# Reading the interface between a minibinder and ribulose-phosphate 3-epimerase

The surface this binder covers on bacterial ribulose-phosphate 3-epimerase has beta strands in the middle, a few acidic side chains nearby, and hydrophobic helical patches on either side. The 78-residue minibinder pairs a short N-terminal strand with the target's strands and rests its helices on the flanks.

Target sequence: MLSADFGHLERDTRMVDASAAEWVHIDVMDGVFVPNISFGFPVLKAIRKATAKFLDVHLMIVSPEKYVARFAEAGADLVTFHLEATDDPAGCVALIRRAGAKAGVSIKPATPVEALREVLPLVDLVLVMSVEPGFGGQSFIPGSLEKIAQLRAMAREMGLETIIEVDGGISARNAGAVYGAGADVLVAGSSVFGAEDPQAEVVKMLNA

Starting binder: RKMVNSWNDIMKALEEFAETAPGMSEEERERMIDKIIILFQMFFGRQSQSKIEQMKEILRAGLSGEQIFLRMVEVALQ

Here is the predicted structure of the unmutated complex.
Amino acid sequence: MLSADFGHLERDTRMVDASAAEWVHIDVMDGVFVPNISFGFPVLKAIRKATAKFLDVHLMIVSPEKYVARFAEAGADLVTFHLEATDDPAGCVALIRRAGAKAGVSIKPATPVEALREVLPLVDLVLVMSVEPGFGGQSFIPGSLEKIAQLRAMAREMGLETIIEVDGGISARNAGAVYGAGADVLVAGSSVFGAEDPQAEVVKMLNA
Amino acid sequence: RKMVNSWNDIMKALEEFAETAPGMSEEERERMIDKIIILFQMFFGRQSQSKIEQMKEILRAGLSGEQIFLRMVEVALQ
């Protein structure tokens, strides 16, 4: 292989990796758990058809046990429900797994990490909200860094490989600290859309 | 380590665009259309120029944000 051809192939691979996240994060809101309403199954099905990427579905809905299997069947690869939305988190996890998806659980800013102890061994992922769910334009809650570190320590103490995802107020400015606290996956939201060049902003955040 | 994009921000942009586009200057509208196409491609992959032009026509048609999205997906799947 000529060196020019090799350099071109390597450059193109890096450009693709830098310009596209492998997951698509999708928030579902019912207007009851949070004071906002998003979309339902027809839009999720359309997203599934349009991409082979990992569909990371976050349910901000009451009574998630009624719906988690349907979201998995509609194409979600991961279904994350809120701990605060159900009396039976283990049952929700079982329904999600039976439907063939990975299971996640989320906590609001005010919910302490200790509340996760019983469900933690059952889930693949925890989503730590670093803003109140359902409200746009919020700044990252600094106390979230301590929660992320506490969760990582709890998972390690229990011998678990739990994925820690964080959503809310994430930008290039704080991404390094959030990863450093123990997060594996960061959700980039309004900072990307609000940038003059969204693709460049994604690259900047990935390199933080 | 991983960074993911929130799809809901593109839906919010589409809904806001649908509500405000009738009052925009042509320059403002086309700038927003270009940004929306960039965001769509970040989530769903690069689109051919022919598909991009079809998606721009969908964005100009005065549809609701949800209908814009569903139509753009139809184009992407062609």
């Amino acid at each position: 292989m000529l060196s020019a051809d090799f350099g071109h192939l390597e450059r193109d691979t890096r450009m693709v990796d830098a310009s596209a996240a492998e997951w698509v994060h999708i928030d579902v809101m019912d207007g009851v758990f949070v004071p906002n309403i998003s979309f339902g199954f027809p839009v999720l099905k359309a997203i599934r058809k349009a991409t082979a990427k990992f569909l990371d579905v976050h349910l901000m809905i009451v009574s998630p046990e009624k719906y988690v299997a349907r979201f998995a069947e509609a194409g979600a690869d991961l279904v994350t429900f809120h701990l605060e939305a159900t009396d039976d988190p283990a049952g929700c996890v079982a329904l999600i797994r039976r439907a063939g998806a990975k299971a996640g659980v989320s906590i609001k800013p005010a919910t302490p990490v200790e509340a996760l102890r019983e469900v933690l061994p059952l889930v693949d992922l925890v989503l730590v909200m670093s803003v109140e769910p359902g409200f746009g334009g919020q700044s990252f809650i600094p106390g979230s860094l301590e929660k992320i570190a506490q969760l990582r320590a709890m998972a390690r103490e229990m011998g678990l490989e739990t994925i820690i995802e964080v959503d809310g107020g994430i930008s290039a400015r704080n991404a390094g600290a959030v990863y450093g606290a123990g997060a594996d996956v960061l959700v980039a939201g309004s900072s990307v859309f609000g940038a003059e060049d969204p693709q460049a902003e994604v690259v900047k955040m990935l390199n933080a | 380590r991983k960074m993911v994009n929130s799809w809901n921000d593109i839906m919010k942009a589409l809904e806001e665009f649908a509500e405000t586009a009738p009052g925009m200057s042509e320059e403002e509208r086309e700038r927003m259309i270009d940004k929306i196409i960039i965001l769509f491609q970040m989530f769903f992959g690069r689109q051919s120029q022919s598909k991009i032009e079809q998606m721009k026509e969908i964005l100009r048609a005065g549809l609701s944000g949800e209908q814009i999205f569903l139509r753009m997906v139809e184009v992407a799947l062609q």

All structures and outcomes here come from computation, with nothing measured by experiment. Each step mutates the best design so far, and its mutations carry forward only if they improve on it.

## The binder's strand and neighboring helices

Step 1 is M3V+V4M. Binder M3 lies against target L186, A188, M205 and L206, while binder V4 touches target W23, V185 and V187. The prediction is essentially no change from the starting design. V3 trades target L186 and A188 for V202, and M4 reaches farther, to target H25, D56 and E165. Position 4 keeps its backbone hydrogen bonds, which may matter more than the added reach.

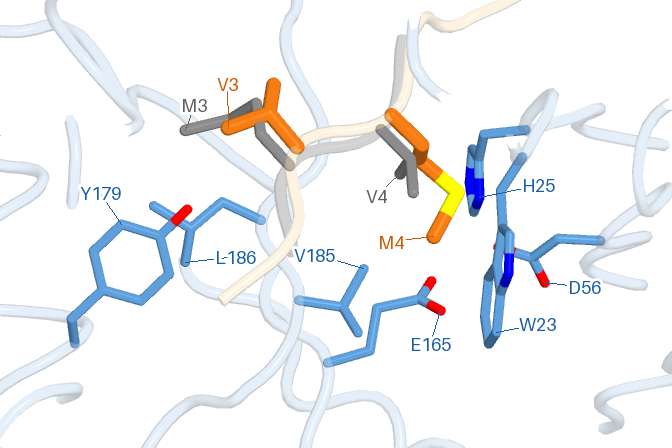
M3V+V4M near target W23, H25, V185 and L186, with old side chains in gray, new ones in orange and target residues in blue. Here and below, any dashes link polar atoms that lie close in one sampled model; some don't hold up in repeat predictions, and the text doesn't count them.

Step 2, M3S+L70Y, changes the same methionine along with binder L70, which grazes target A46. With this pair, the binder is predicted to hold the target about as firmly. S3 gives up most of the methionine's contacts, and Y70 meets target V43 as nearby helix contacts drop away. Either the changes offset each other or neither matters much.

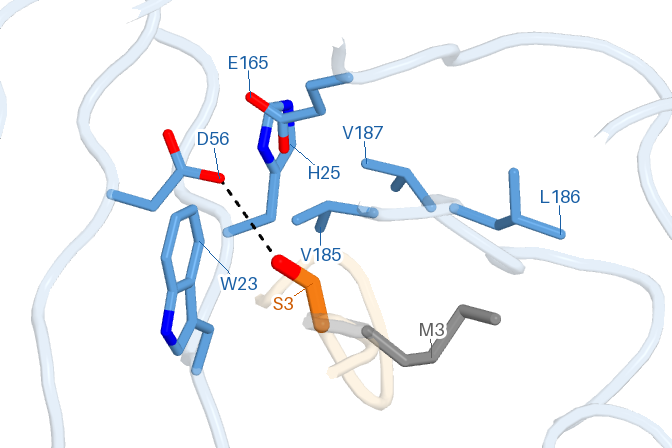
M3S near target V185, L186 and V187, with the old binder laid onto the new pose.

Step 3 combines K2H+M3I. Binder K2, next to that methionine, forms a salt bridge with target E22 and touches W23 and V185. The mutations leave the predicted affinity about where it was. H2 loses the salt bridge but keeps its backbone hydrogen bonds, and I3 stays against target M205 and L206. The backbone seems to do the main work at position 2.

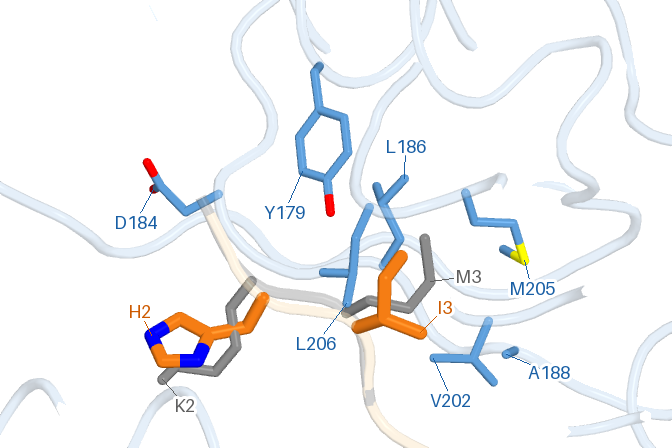
K2H+M3I beside target Y179, D184, L186, M205 and L206.

Step 4 moves to the helices with F43L+E66Q. Binder F43 touches target V24, and binder E66 touches target V43. The computed result is level with the starting design. L43 preserves the V24 contact and a backbone hydrogen bond to target K53, while Q66 shifts to target F39. Leucine appears to be an adequate hydrophobic substitute for the ring.

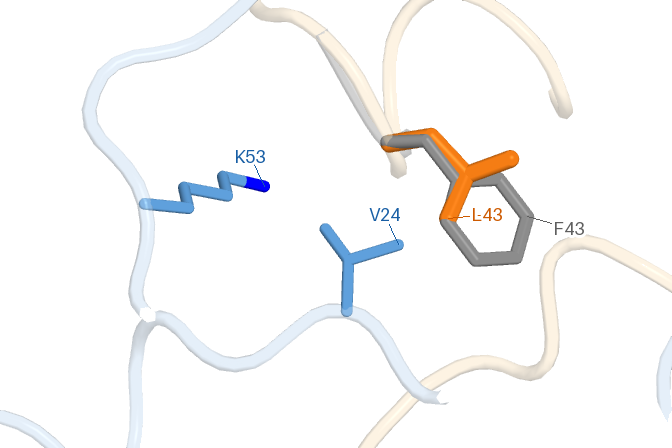
F43L with target V24 and K53.

Step 5 is R1A+N8H. Binder R1 leans on target Y179, while binder N8 touches target D27 and F39 and hydrogen bonds to the D27 backbone. The mutated binder is expected to hold the target less firmly. Its placement is too uncertain to read new contacts from, so the structure cannot explain the loss or assign it to either mutation.

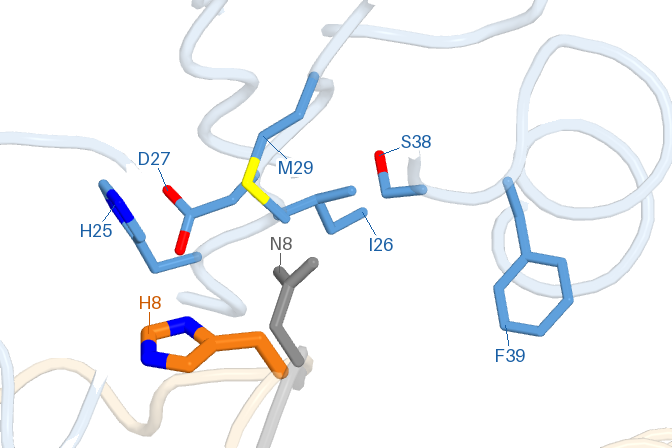
N8H near target H25, D27 and F39.

Step 6, V73L, enlarges a binder side chain that rests on target A46 and A50. This has little effect on modelled affinity. L73 keeps A46, and binder L77 picks up A50, so the helix probably covers the patch about as well as before. The starting design remains the best so far.

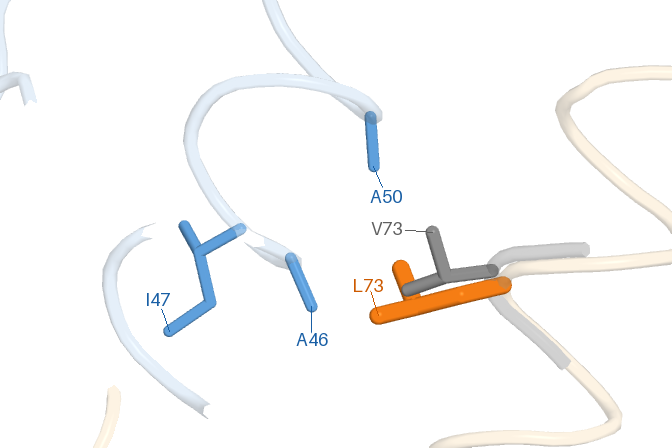
V73L beside target A46, I47 and A50.

## Along the strand to the N terminus

Step 7 is N5L. Binder N5 engages the target only through a backbone hydrogen bond with H25. The prediction is an improvement on the best design so far, and N5L carries forward. Leucine keeps that bond and adds contact with target V192. A nonpolar side chain likely suits this hydrophobic spot better than an amide, which is costly to bury without a polar partner.

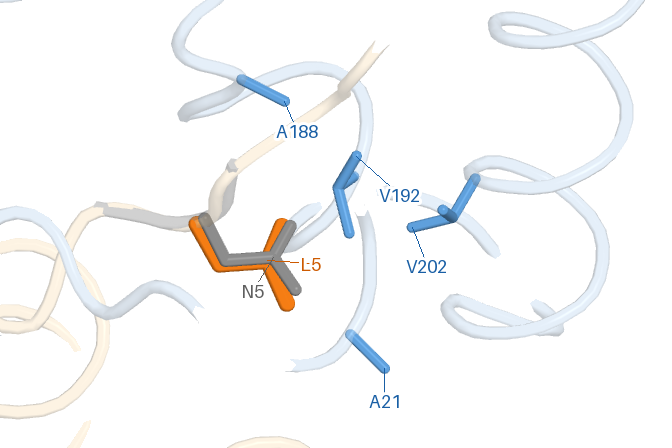
N5L among target A21, A188, V192 and V202.

Step 8 is K2G+M3I. Binder K2 now touches target A20, W23 and V185, and binder M3 sits in the patch around target V202, M205 and L206. With both mutations, the computed hold is about as firm. G2 loses the side-chain contacts but retains backbone bonds to target Y179, D184 and L186, while I3 stays in its patch. Again, the side chain at position 2 looks dispensable.

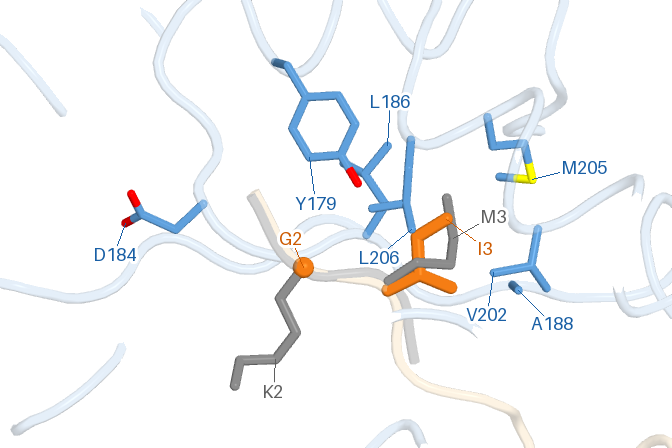
K2G+M3I near target Y179, D184, L186 and V202.

Step 9, M3I+L70I, pairs that methionine replacement with a change to binder L70, which only brushes target A46. Predicted affinity is essentially unaltered. I3 keeps most of the methionine's partners, and I70 makes no consistent target contact. Both positions appear tolerant of a change in shape.

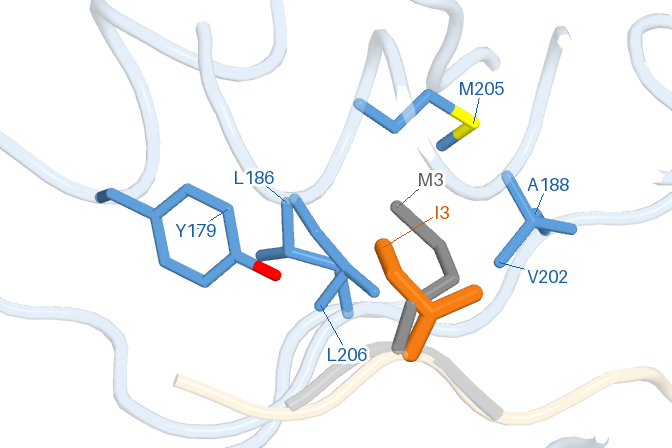
M3I with target L186, V202, M205 and L206.

Step 10 is R1A+F44G. Besides touching target Y179, binder R1 now hydrogen bonds to the backbone of target L206 and A208. Binder F44 covers target I47, A50 and T51. The result is a predicted regression from the best design so far. A1 keeps only Y179, and G44 scarcely reaches A50. Lost hydrogen bonds, lost hydrophobic cover or a helix loosened by glycine could each contribute.

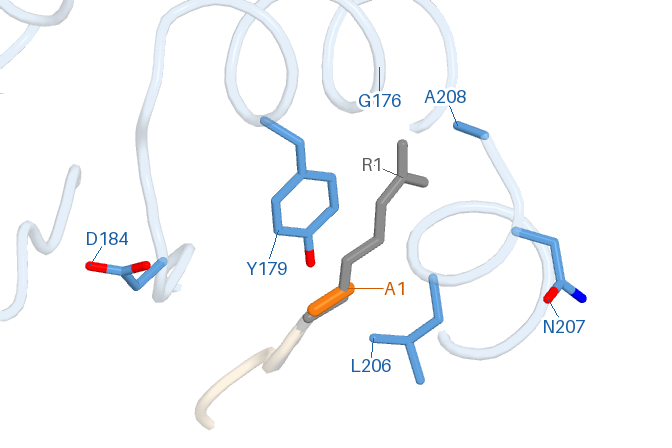
R1A near target Y179, L206 and A208.

## Around target W23, Y179 and F193

Step 11 is V4A+A13V. Binder V4 sits against target W23, V185 and V187, while binder A13 has no consistent target contact in this design. The binder is predicted to hold the target far more firmly, and both mutations carry forward.

A4 keeps W23, V187 and its backbone bonds, and V13 just reaches target F193. Nearby, binder K2 regains its salt bridge with target E22, and binder L5 meets target A21. A smaller residue may let the strand settle better, though the two mutations' shares cannot be separated.

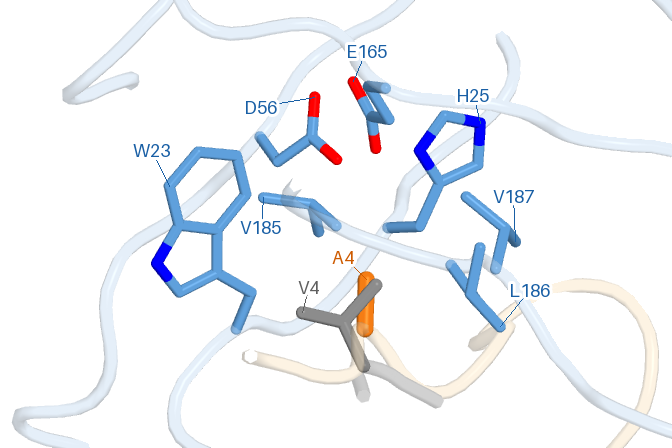
V4A beside target W23, V185 and V187.

Step 12 is R1F+K35I. Both original binder residues hydrogen bond to target backbone, R1 at L206 and A208, and K35 at F193 and A195. The change sharply decreases predicted affinity. F1 touches only target Y179, and I35 has no lasting contact. Neither hydrophobic side chain can donate a hydrogen bond, which plausibly explains the loss.

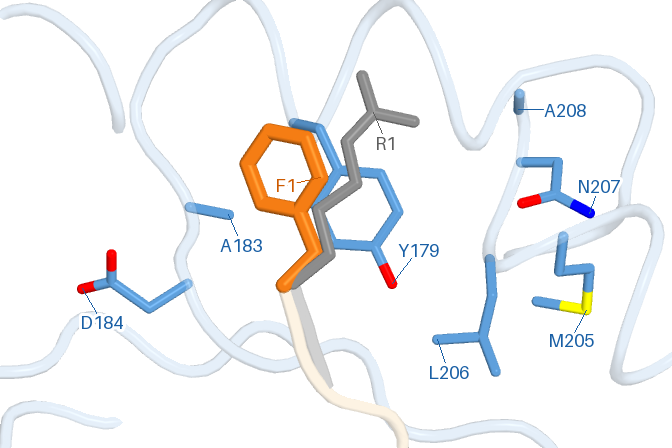
R1F near target Y179, L206, N207 and A208.

Step 13 is M3Y+A4F. Binder M3 touches target A21, V202, M205 and L206, and binder A4 touches target W23 and V187. The computed result falls far below the best design so far. Y3 keeps most of its patch, while F4 extends to target H25, D56, E165 and V185. A rigid ring may fit poorly among the polar members of that group, where flexible methionine was tolerated in place of valine.

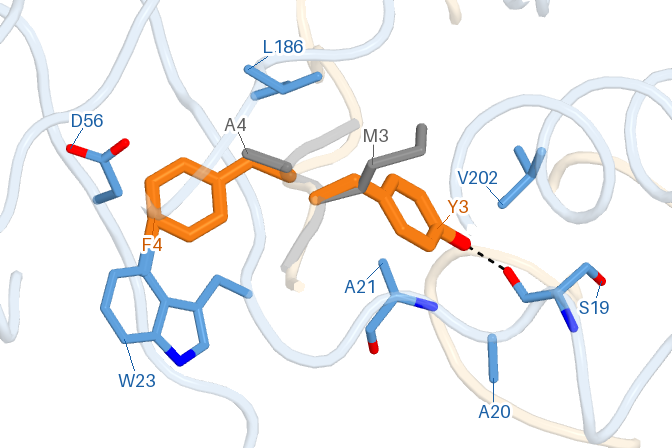
M3Y+A4F among target A21, W23, D56 and V202.

Step 14, A4F+F69L, changes the same alanine along with binder F69, which rests on target I47. The modelled hold is much weaker. F4 again reaches target H25, D56 and E165, and L69 loses steady contact with the target. Two large losses sharing A4F make it the likely cause, although it is never tested alone.

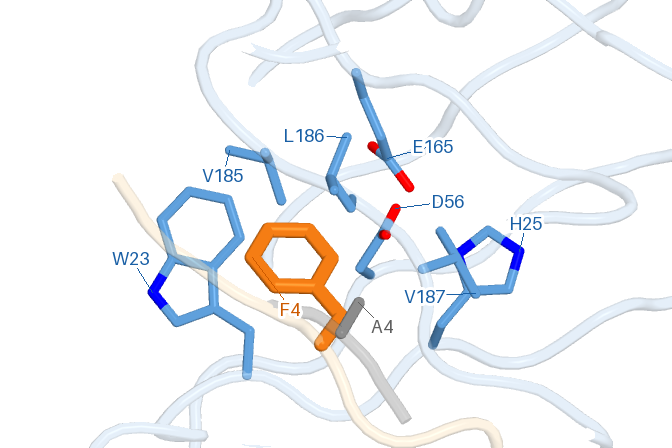
A4F with target W23, H25, D56 and E165.

## The helical face and its junction with the strand

Step 15 is I10F+F44I. Binder I10 touches target F193, and binder F44 spans target I47, A50 and T51. The pair increases predicted affinity and carries forward. F10 stays against F193, while I44 keeps only A50. The contacts alone do not explain the gain, but a favorable meeting of aromatic rings at position 10 could.

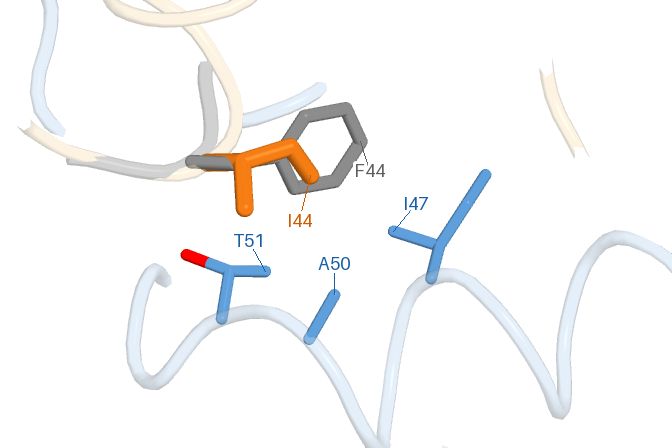
F44I beside target I47, A50 and T51.

Step 16 is W7L+I44F. Binder W7 lies against target I26, F39, V43 and I47, and binder I44 touches target A50. The prediction improves on the best design so far, so both mutations are kept. L7 retains all those partners but V43, along with a backbone bond to target H25, and F44 recovers target I47 and T51. Since both positions border I47, leucine and phenylalanine may simply share that surface well.

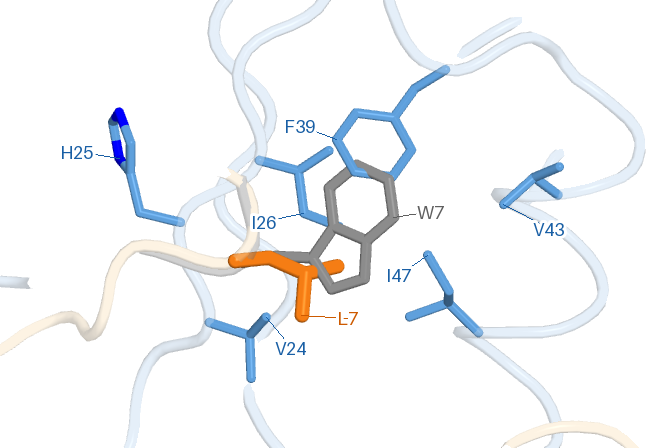
W7L among target I26, F39, V43 and I47.

Step 17 is S6D+F44V. Binder S6 pairs through its backbone with target A188, and binder F44 again covers target I47, A50 and T51. The binder is expected to hold the target about as firmly, and neither mutation is kept. D6 preserves the pairing but brings negative charge close to target D27 and D167, while V44 reaches only A50. New helix contacts with target F39 and V43 may offset these apparent costs.

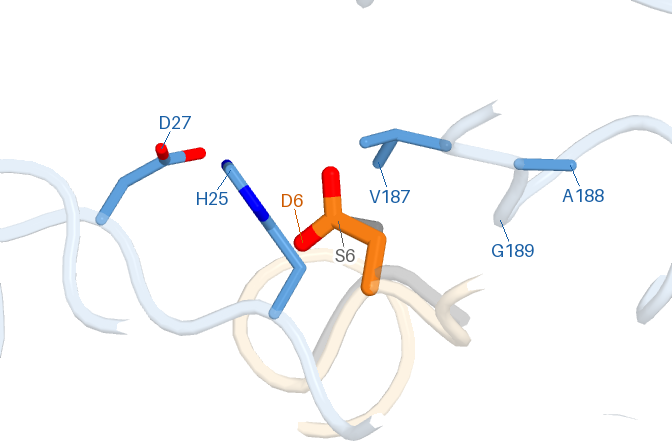
S6D near target H25, D27 and A188.

## What this target wants from a binder

The best design overall comes from step 16 and is predicted to be far better than the start. It carries V4A+N5L+W7L+I10F+A13V, with position 44 back at phenylalanine.

Final binder: RKMALSLNDFMKVLEEFAETAPGMSEEERERMIDKIIILFQMFFGRQSQSKIEQMKEILRAGLSGEQIFLRMVEVALQ

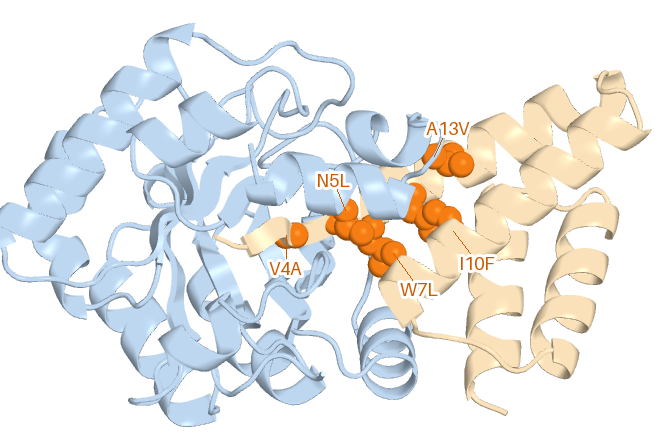
The final complex, with the target in pale blue, the binder in pale orange and side chains that differ from the start as orange spheres.

The predictions favor a binder whose residues 2 to 6 pair by backbone hydrogen bonds with target stretches E22 to H25 and D184 to A188. Along that strand, they favor a small residue at position 4 and a hydrophobic one at position 5, where leucine gives the only gain traced to a single mutation. Positions 2 and 3 accept a range of side chains.

On the binder's helices, the favored combination places F10 and V13 against target F193, with L7 and F44 around target I47. Position 44 also accepts isoleucine or valine in the combinations tried. Binder R1, N8 and K35 supply hydrogen bonds to target backbone and look worth keeping.

The predictions argue against a bulky ring at binder position 4, glycine at 44, and replacing those hydrogen bond donors, though each warning rests on paired mutations. Touching more of this target does not reliably raise predicted affinity, and a side chain's fit to its site appears to count for more.